User: The target is an RNA methyltransferase from Streptomyces.

Target sequence: MPYDEALAERVRETLPPTDDVSERKMFGGLAFLTGGHMFCGVVHDELMIRLGPDGATEALQRPGVRPMDFTGRTMKSMVFVAPDALAGPALADWISQAAAYARSLPPKPAAPRGR

Starting nanobody, numbered sequentially: QVQLVESGGGLVQAGGSLRLSCAASGRIDDFAVVGWYRQAPGKQRELVAAIFYFGDTLYGDFVKGRFTISRGNAKNTVYLQMNSLSVEDTAVYYCAARDVNTERPLSDFEKAMDYWGQGTQVTVSS

Modelled complex:
């Protein structure tokens, strides 16, 4: 099972009512995008979030947050958040930070979604 | 079958620049990650740069801001702009890609990439 569907449903329920969020399977999990920018996802039982370099650096100081690695290298803008750090209002707080970072990025062209 | 074709390699003077291109040919789906690796004689293959579907990038420590990976416009092409080249950058450079449909966890690095190109030689003369 590549991702926890219950957590994915919690993410959907946490998002504001808008139709500018799309979903796509990626990285063995489920990614959520706004305006063509991925901002969060669910991989196994963890939340994958895109916070930007400063946001990721700060988030890594908190318990339950670990770096997202690719081929032995840490991604500078991305972290994983463990289930224990997603309880109660924490999930919404993480998602809000990730969405704010995604909104700060230049708009992607209307052509194919980063394909 | 997806094939990756590198181009743009060659001989360049130290301090110079090259732009490598990686184009997918054959049947192609979206890639979750496209990257460049290099291997110099007697050394292990190492990551140079990677670009993710969502636009984030990673670079090897040795890059030190000299290289930039980018996607082409609506094409399935990825570029590596290499500036301030030194003799230590001499290597065969390989394009590699991870399919969006691959279900292996991203944290599982045993087999990070699905497809590999044949490589293009970059030679930097002093």
């Amino acid at each position: 099972m590549p991702y926890d569907e219950a957590l994915a449903e919690r993410v959907r329920e946490t998002l504001p009512p808008t139709d500018d969020v799309s979903e796509r399977k990626m990285f063995g999990g489920l990614a959520f995008l706004t305006g063509g920018h991925m901002f969060c996802g669910v991989v196994h039982d963890e939340l994958m979030i895109r916070l930007g370099p400063d946001g990721a650096t700060e988030a890594l100081q908190r318990p339950g947050v670990r770096p997202m690695d690719f081929t032995g290298r840490t991604m500078k803008s991305m972290v994983f958040v463990a289930p224990d750090a997603l309880a109660g209002p924490a999930l919404a707080d993480w998602i809000s930070q990730a969405a704010a970072y995604a909104r700060s990025l230049p708009p992607k062209p209307a052509a194919p979604r980063g394909r | 079958q997806v094939q990756l074709v590198e181009s743009g390699g060659g001989l360049v003077q130290a301090g110079g620049s090259l732009r490598l291109s990686c184009a997918a040919s054959g049947r192609i789906d979206d890639f979750a990650v496209v990257g460049w690796y290099r291997q110099a004689p007697g050394k292990q293959r190492e990551l140079v740069a990677a670009i993710f579907y969502f636009g984030d990038t990673l670079y090897g420590d040795f890059v030190k801001g000299r290289f930039t990976i980018s996607r082409g416009n609506a094409k399935n092409t990825v570029y590596l702009q290499m500036n301030s080249l030194s003799v230590e950058d001499t290597a065969v450079y390989y394009c590699a890609a991870r399919d969006v449909n691959t279900e292996r966890p991203l944290s599982d690095f045993e087999k990070a990439m699905d497809y590999w190109g044949q490589g293009t030689q970059v030679t930097v003369s002093s």

Advisor: Every structure here is predicted, and every binding outcome is computed from those structures rather than measured.

User: How does a nanobody mutant with Tyr53Arg and Asp56Gln fare?

Advisor: It is computed to be unfavorable, so the start remains the running best. In CDR2, Tyr53 hydrogen-bonds to target Arg24 and touches Met26 and Leu33, while Asp56 forms a salt bridge with target Arg50. The mutant cannot be placed reliably. Adding positive charge and removing negative charge near these arginines may both hurt.

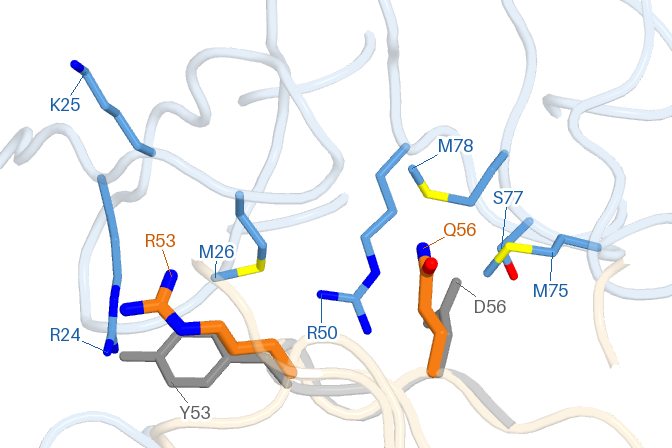
Tyr53Arg and Asp56Gln on the earlier pose near target Arg24, Met26 and Arg50, with old side chains gray, new ones orange and target residues blue. In every panel, a dashed line is a polar contact in that particular model; the text counts only contacts that most of the models share.

User: What about Phe109Ser in CDR3?

Advisor: This swap is computed to be favorable and joins the running best. Both side chains touch target Thr71, and binder Glu103 gains a hydrogen bond to the target's Met1 backbone. A small, polar threonine may offer a large aromatic ring little.

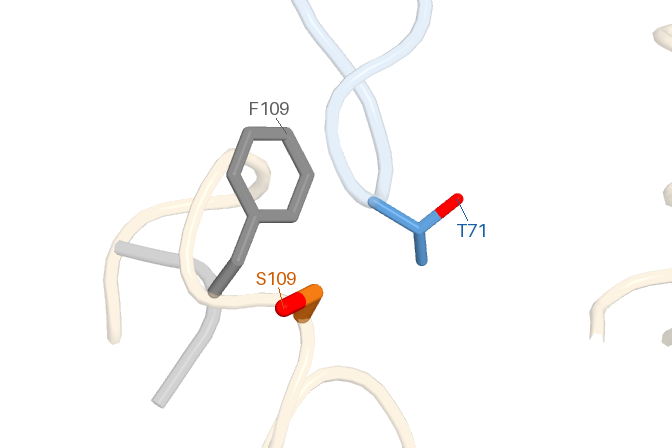
Phe109Ser beside target Thr71, with the old binder overlaid on the new pose.

User: And Asp56Arg with Thr102Ser?

Advisor: The pair is computed to be strongly unfavorable. Binder Asp56 pairs with target Arg50, and Thr102 grazes target Phe27 and Gly28; the mutant has no dependable pose. Repulsion between arginines is plausible, but either swap could be responsible.

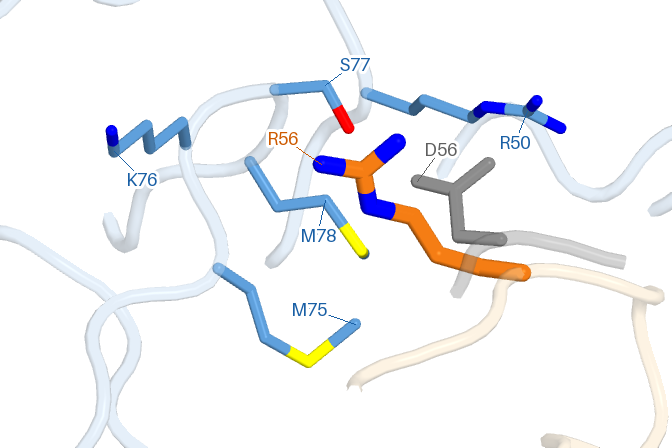
Asp56Arg near target Arg50, Met75 and Lys76.

User: What does Leu58Ile do?

Advisor: Its computed effect is about neutral, so leucine stays. Either hydrophobic side chain at this CDR2 position rests against target Phe70 and Arg73, although binder Glu103 loses contact with target Gly28.

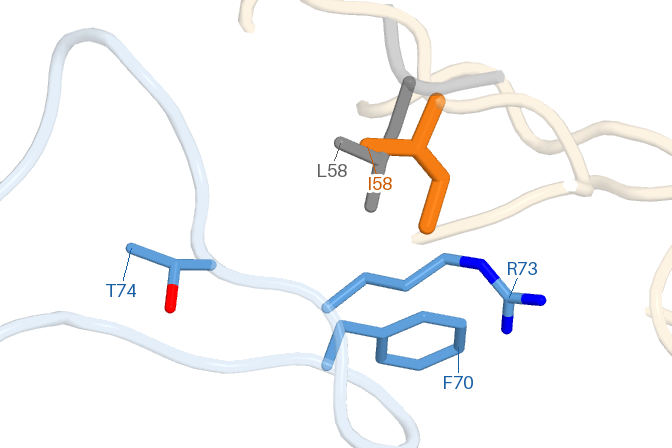
Leu58Ile beside target Phe70, Arg73 and Thr74.

User: How about Ala112Tyr?

Advisor: It is computed to be unfavorable. This CDR3 alanine sits against target Phe70, whereas tyrosine finds no lasting contact. Binder Leu106 gains target Met68, but Glu103 and Ser109 lose target Gly28 and Thr71, respectively. The ring may be too large for alanine's place.

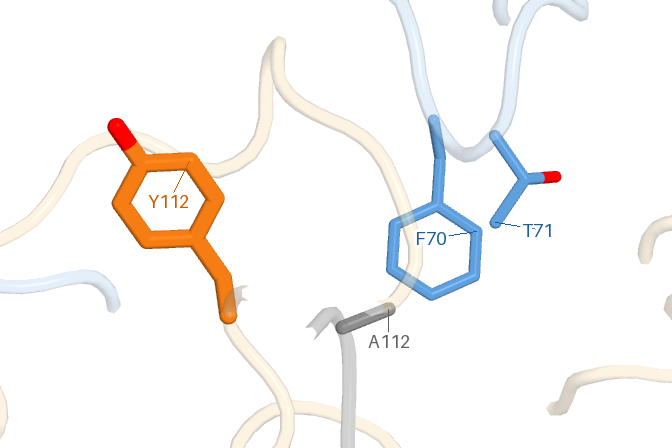
Ala112Tyr near target Phe70 and Thr71.

User: What happens with Asp56Glu and Thr102Trp?

Advisor: Together they are computed to be unfavorable. The longer acid trades the salt bridge to target Arg50 for packing against Met75 and Lys76 and hydrogen bonds to Lys76 and Ser77. Tryptophan only brushes target Met26 and Gly28. Binder Asp29 loses its backbone hydrogen bond to target Arg24, and Glu103 loses target Met1 and Gly28. These losses may outweigh the gains.

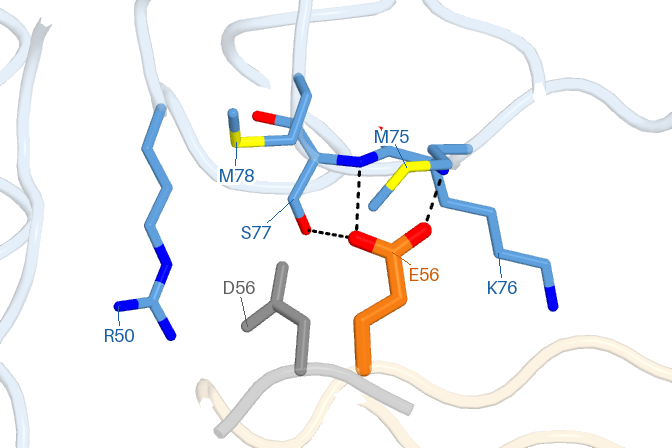
Asp56Glu among target Arg50, Met75, Lys76 and Ser77.

User: And Thr102Ser alone?

Advisor: It is computed to be strongly unfavorable here. The CDR3 threonine only skims target Phe27 and Gly28, yet removing its methyl group leaves no reliable pose, which the contacts do not explain. The earlier paired result therefore cannot be pinned on Asp56Arg.

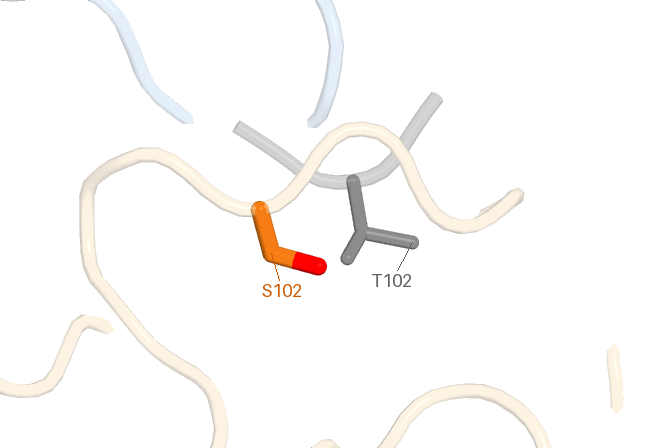
Thr102Ser, with no target residue close enough to draw.

User: What about Asp29Gln with Phe52Trp?

Advisor: This mutant is computed to be highly unfavorable. Asp29 in CDR1 makes a backbone hydrogen bond to target Arg24, and Phe52 in CDR2 nestles among target Phe27, Phe70 and Met75. No convincing pose emerges after the swaps. Tryptophan may crowd that hydrophobic cluster, though its effect is not isolated.

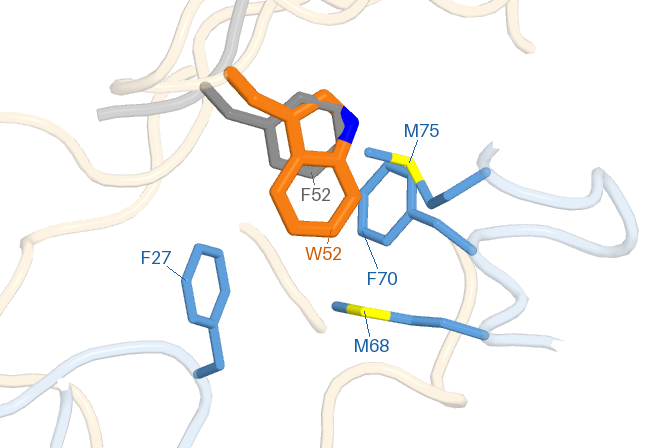
Phe52Trp among target Phe27, Met68, Phe70 and Met75.

User: How do Ala32Met and Ser109Leu fare?

Advisor: They are computed to be favorable, and both enter the running best. In CDR1, alanine touches only target Phe27, while methionine also reaches Phe70. Leu109 just grazes target Thr71. The pose shifts: binder Asp29 gains a salt bridge to target Lys108, Tyr53 gains target Phe27 but loses its hydrogen bond to Arg24, and binder Val33 and Leu58 leave target Phe70. A flexible hydrophobic chain spanning two rings may help, but neither swap can take sole credit.

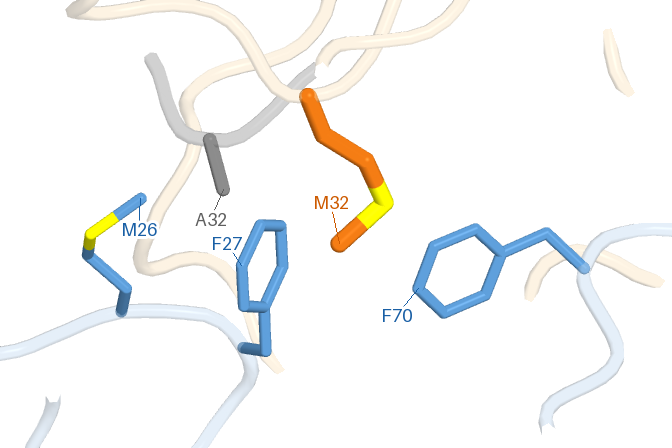
Ala32Met near target Met26, Phe27 and Phe70.

User: What does Tyr53Trp do?

Advisor: The swap is computed to be very unfavorable. Tyrosine now lies against target Met26, Phe27 and Met38, and tryptophan leaves the pose uncertain. Its larger ring system may not fit there.

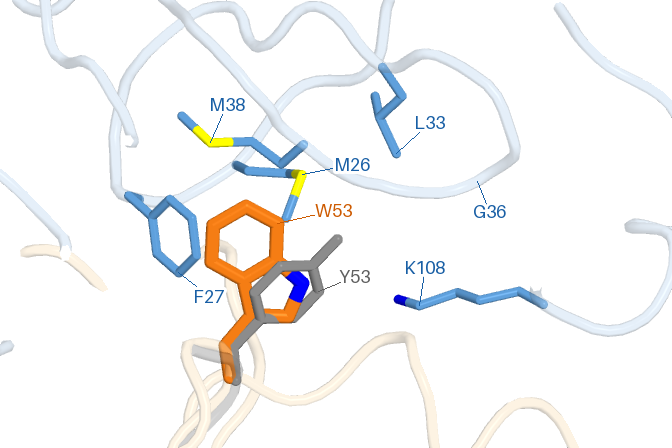
Tyr53Trp on the earlier pose near target Met26, Phe27 and Met38.

User: And Asp29Ala?

Advisor: That is computed to be unfavorable. Aspartate provides the salt bridge to target Lys108 and a backbone hydrogen bond to Arg24; alanine holds no steady contact. Binder Ile28 and Asp30 gain packing against target Pro112 and Arg24, respectively, apparently too little to replace the charge pair.

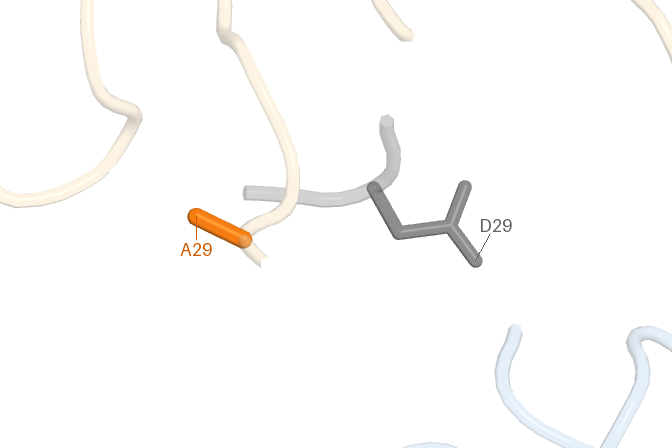
Asp29Ala, with the old binder overlaid on the new pose and no target residue near enough to draw.

User: How about Asp56Asn?

Advisor: It is computed to be strongly unfavorable. Aspartate now touches target Met75 and Lys76 and hydrogen-bonds to the latter's backbone. Asparagine is similar in size but gives no trustworthy pose, suggesting that negative charge matters near this basic part of the target.

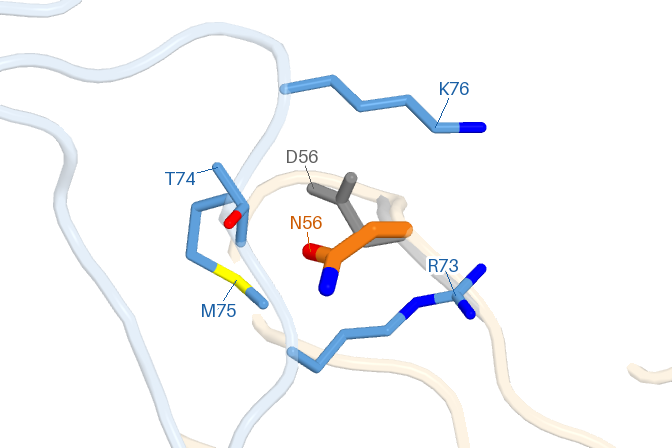
Asp56Asn on the earlier pose beside target Arg73, Met75 and Lys76.

User: What comes of Asn101Asp with Leu109Phe?

Advisor: These CDR3 swaps are computed to be highly unfavorable. Asn101 rests against target Lys25 and Leu109 brushes target Thr71, but the mutant cannot be placed with confidence, although an acid might seem to suit lysine. Phenylalanine may again be a poor match for Thr71; the two effects are not separated.

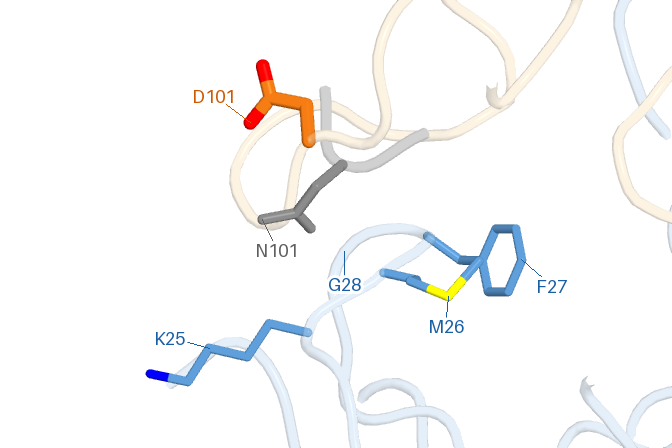
Asn101Asp near target Lys25, Met26 and Phe27.

User: What about Thr102Ser on the current running best?

Advisor: This time it is computed to be favorable, and it is carried forward. Neither side chain contacts the target steadily, and binder Thr57 loses a backbone hydrogen bond to target Arg73. The contacts do not explain the reversal, though the shifted pose may matter.

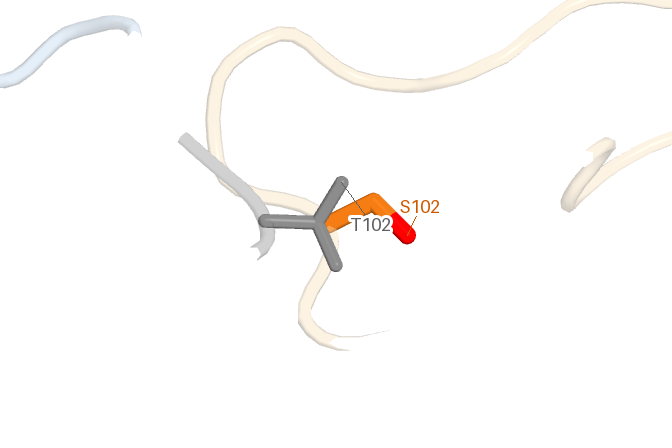
Thr102Ser, with no target residue within drawing range.

User: And Tyr53Phe with Arg104Gly?

Advisor: The combination is computed to be strongly unfavorable. Phenylalanine keeps tyrosine's contacts with target Met26, Phe27 and Met38, and CDR3 position 104 has no steady partner either way. Binder Leu109 loses target Thr71. The missing hydroxyl or a loop loosened by glycine could be responsible.

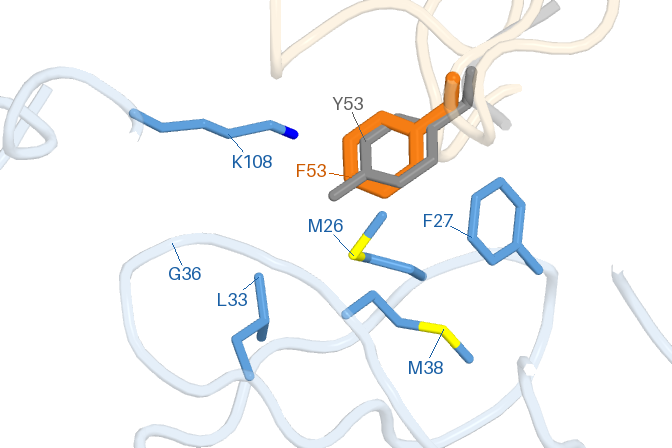
Tyr53Phe beside target Met26, Phe27 and Met38.

User: Which design is best overall?

Advisor: The one carrying Ala32Met, Thr102Ser and Phe109Leu is computed to be far more favorable than the start, with moderate confidence in its predicted interface.

Its sequence: QVQLVESGGGLVQAGGSLRLSCAASGRIDDFMVVGWYRQAPGKQRELVAAIFYFGDTLYGDFVKGRFTISRGNAKNTVYLQMNSLSVEDTAVYYCAARDVNSERPLSDLEKAMDYWGQGTQVTVSS

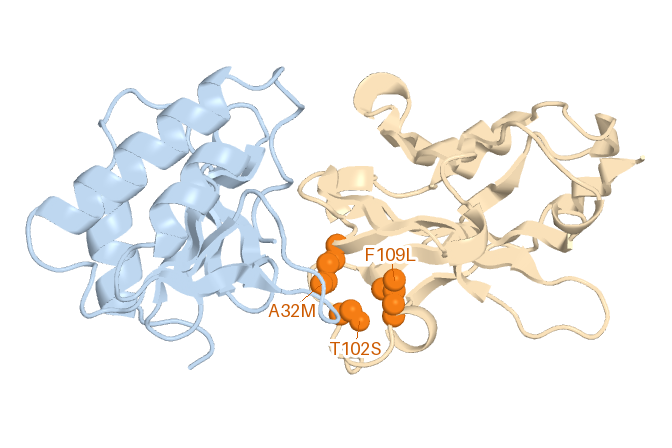
The whole final complex, with the target pale blue, the binder pale orange and side chains that differ from the start as orange spheres.

User: What does this target want from a binder?

Advisor: The predictions favor a hydrophobic center, with binder Met32, Phe52, Tyr53, Phe54, Val100 and Leu106 covering target Met26, Phe27, Met38, Phe70 and Met75. Around it they favor acids: Asp29 for target Lys108, Asp30 for target Arg24, and Asp56 for the target's Lys76 backbone. Serine or leucine at binder position 109 appears to suit target Thr71 better than phenylalanine.

They argue against extra bulk such as Trp53 or Tyr112 in the binder, and against removing the charge at 29 or 56. Its Ser102 is favored only once Met32 and Leu109 are present, so even a small swap needs judging in the design that will carry it.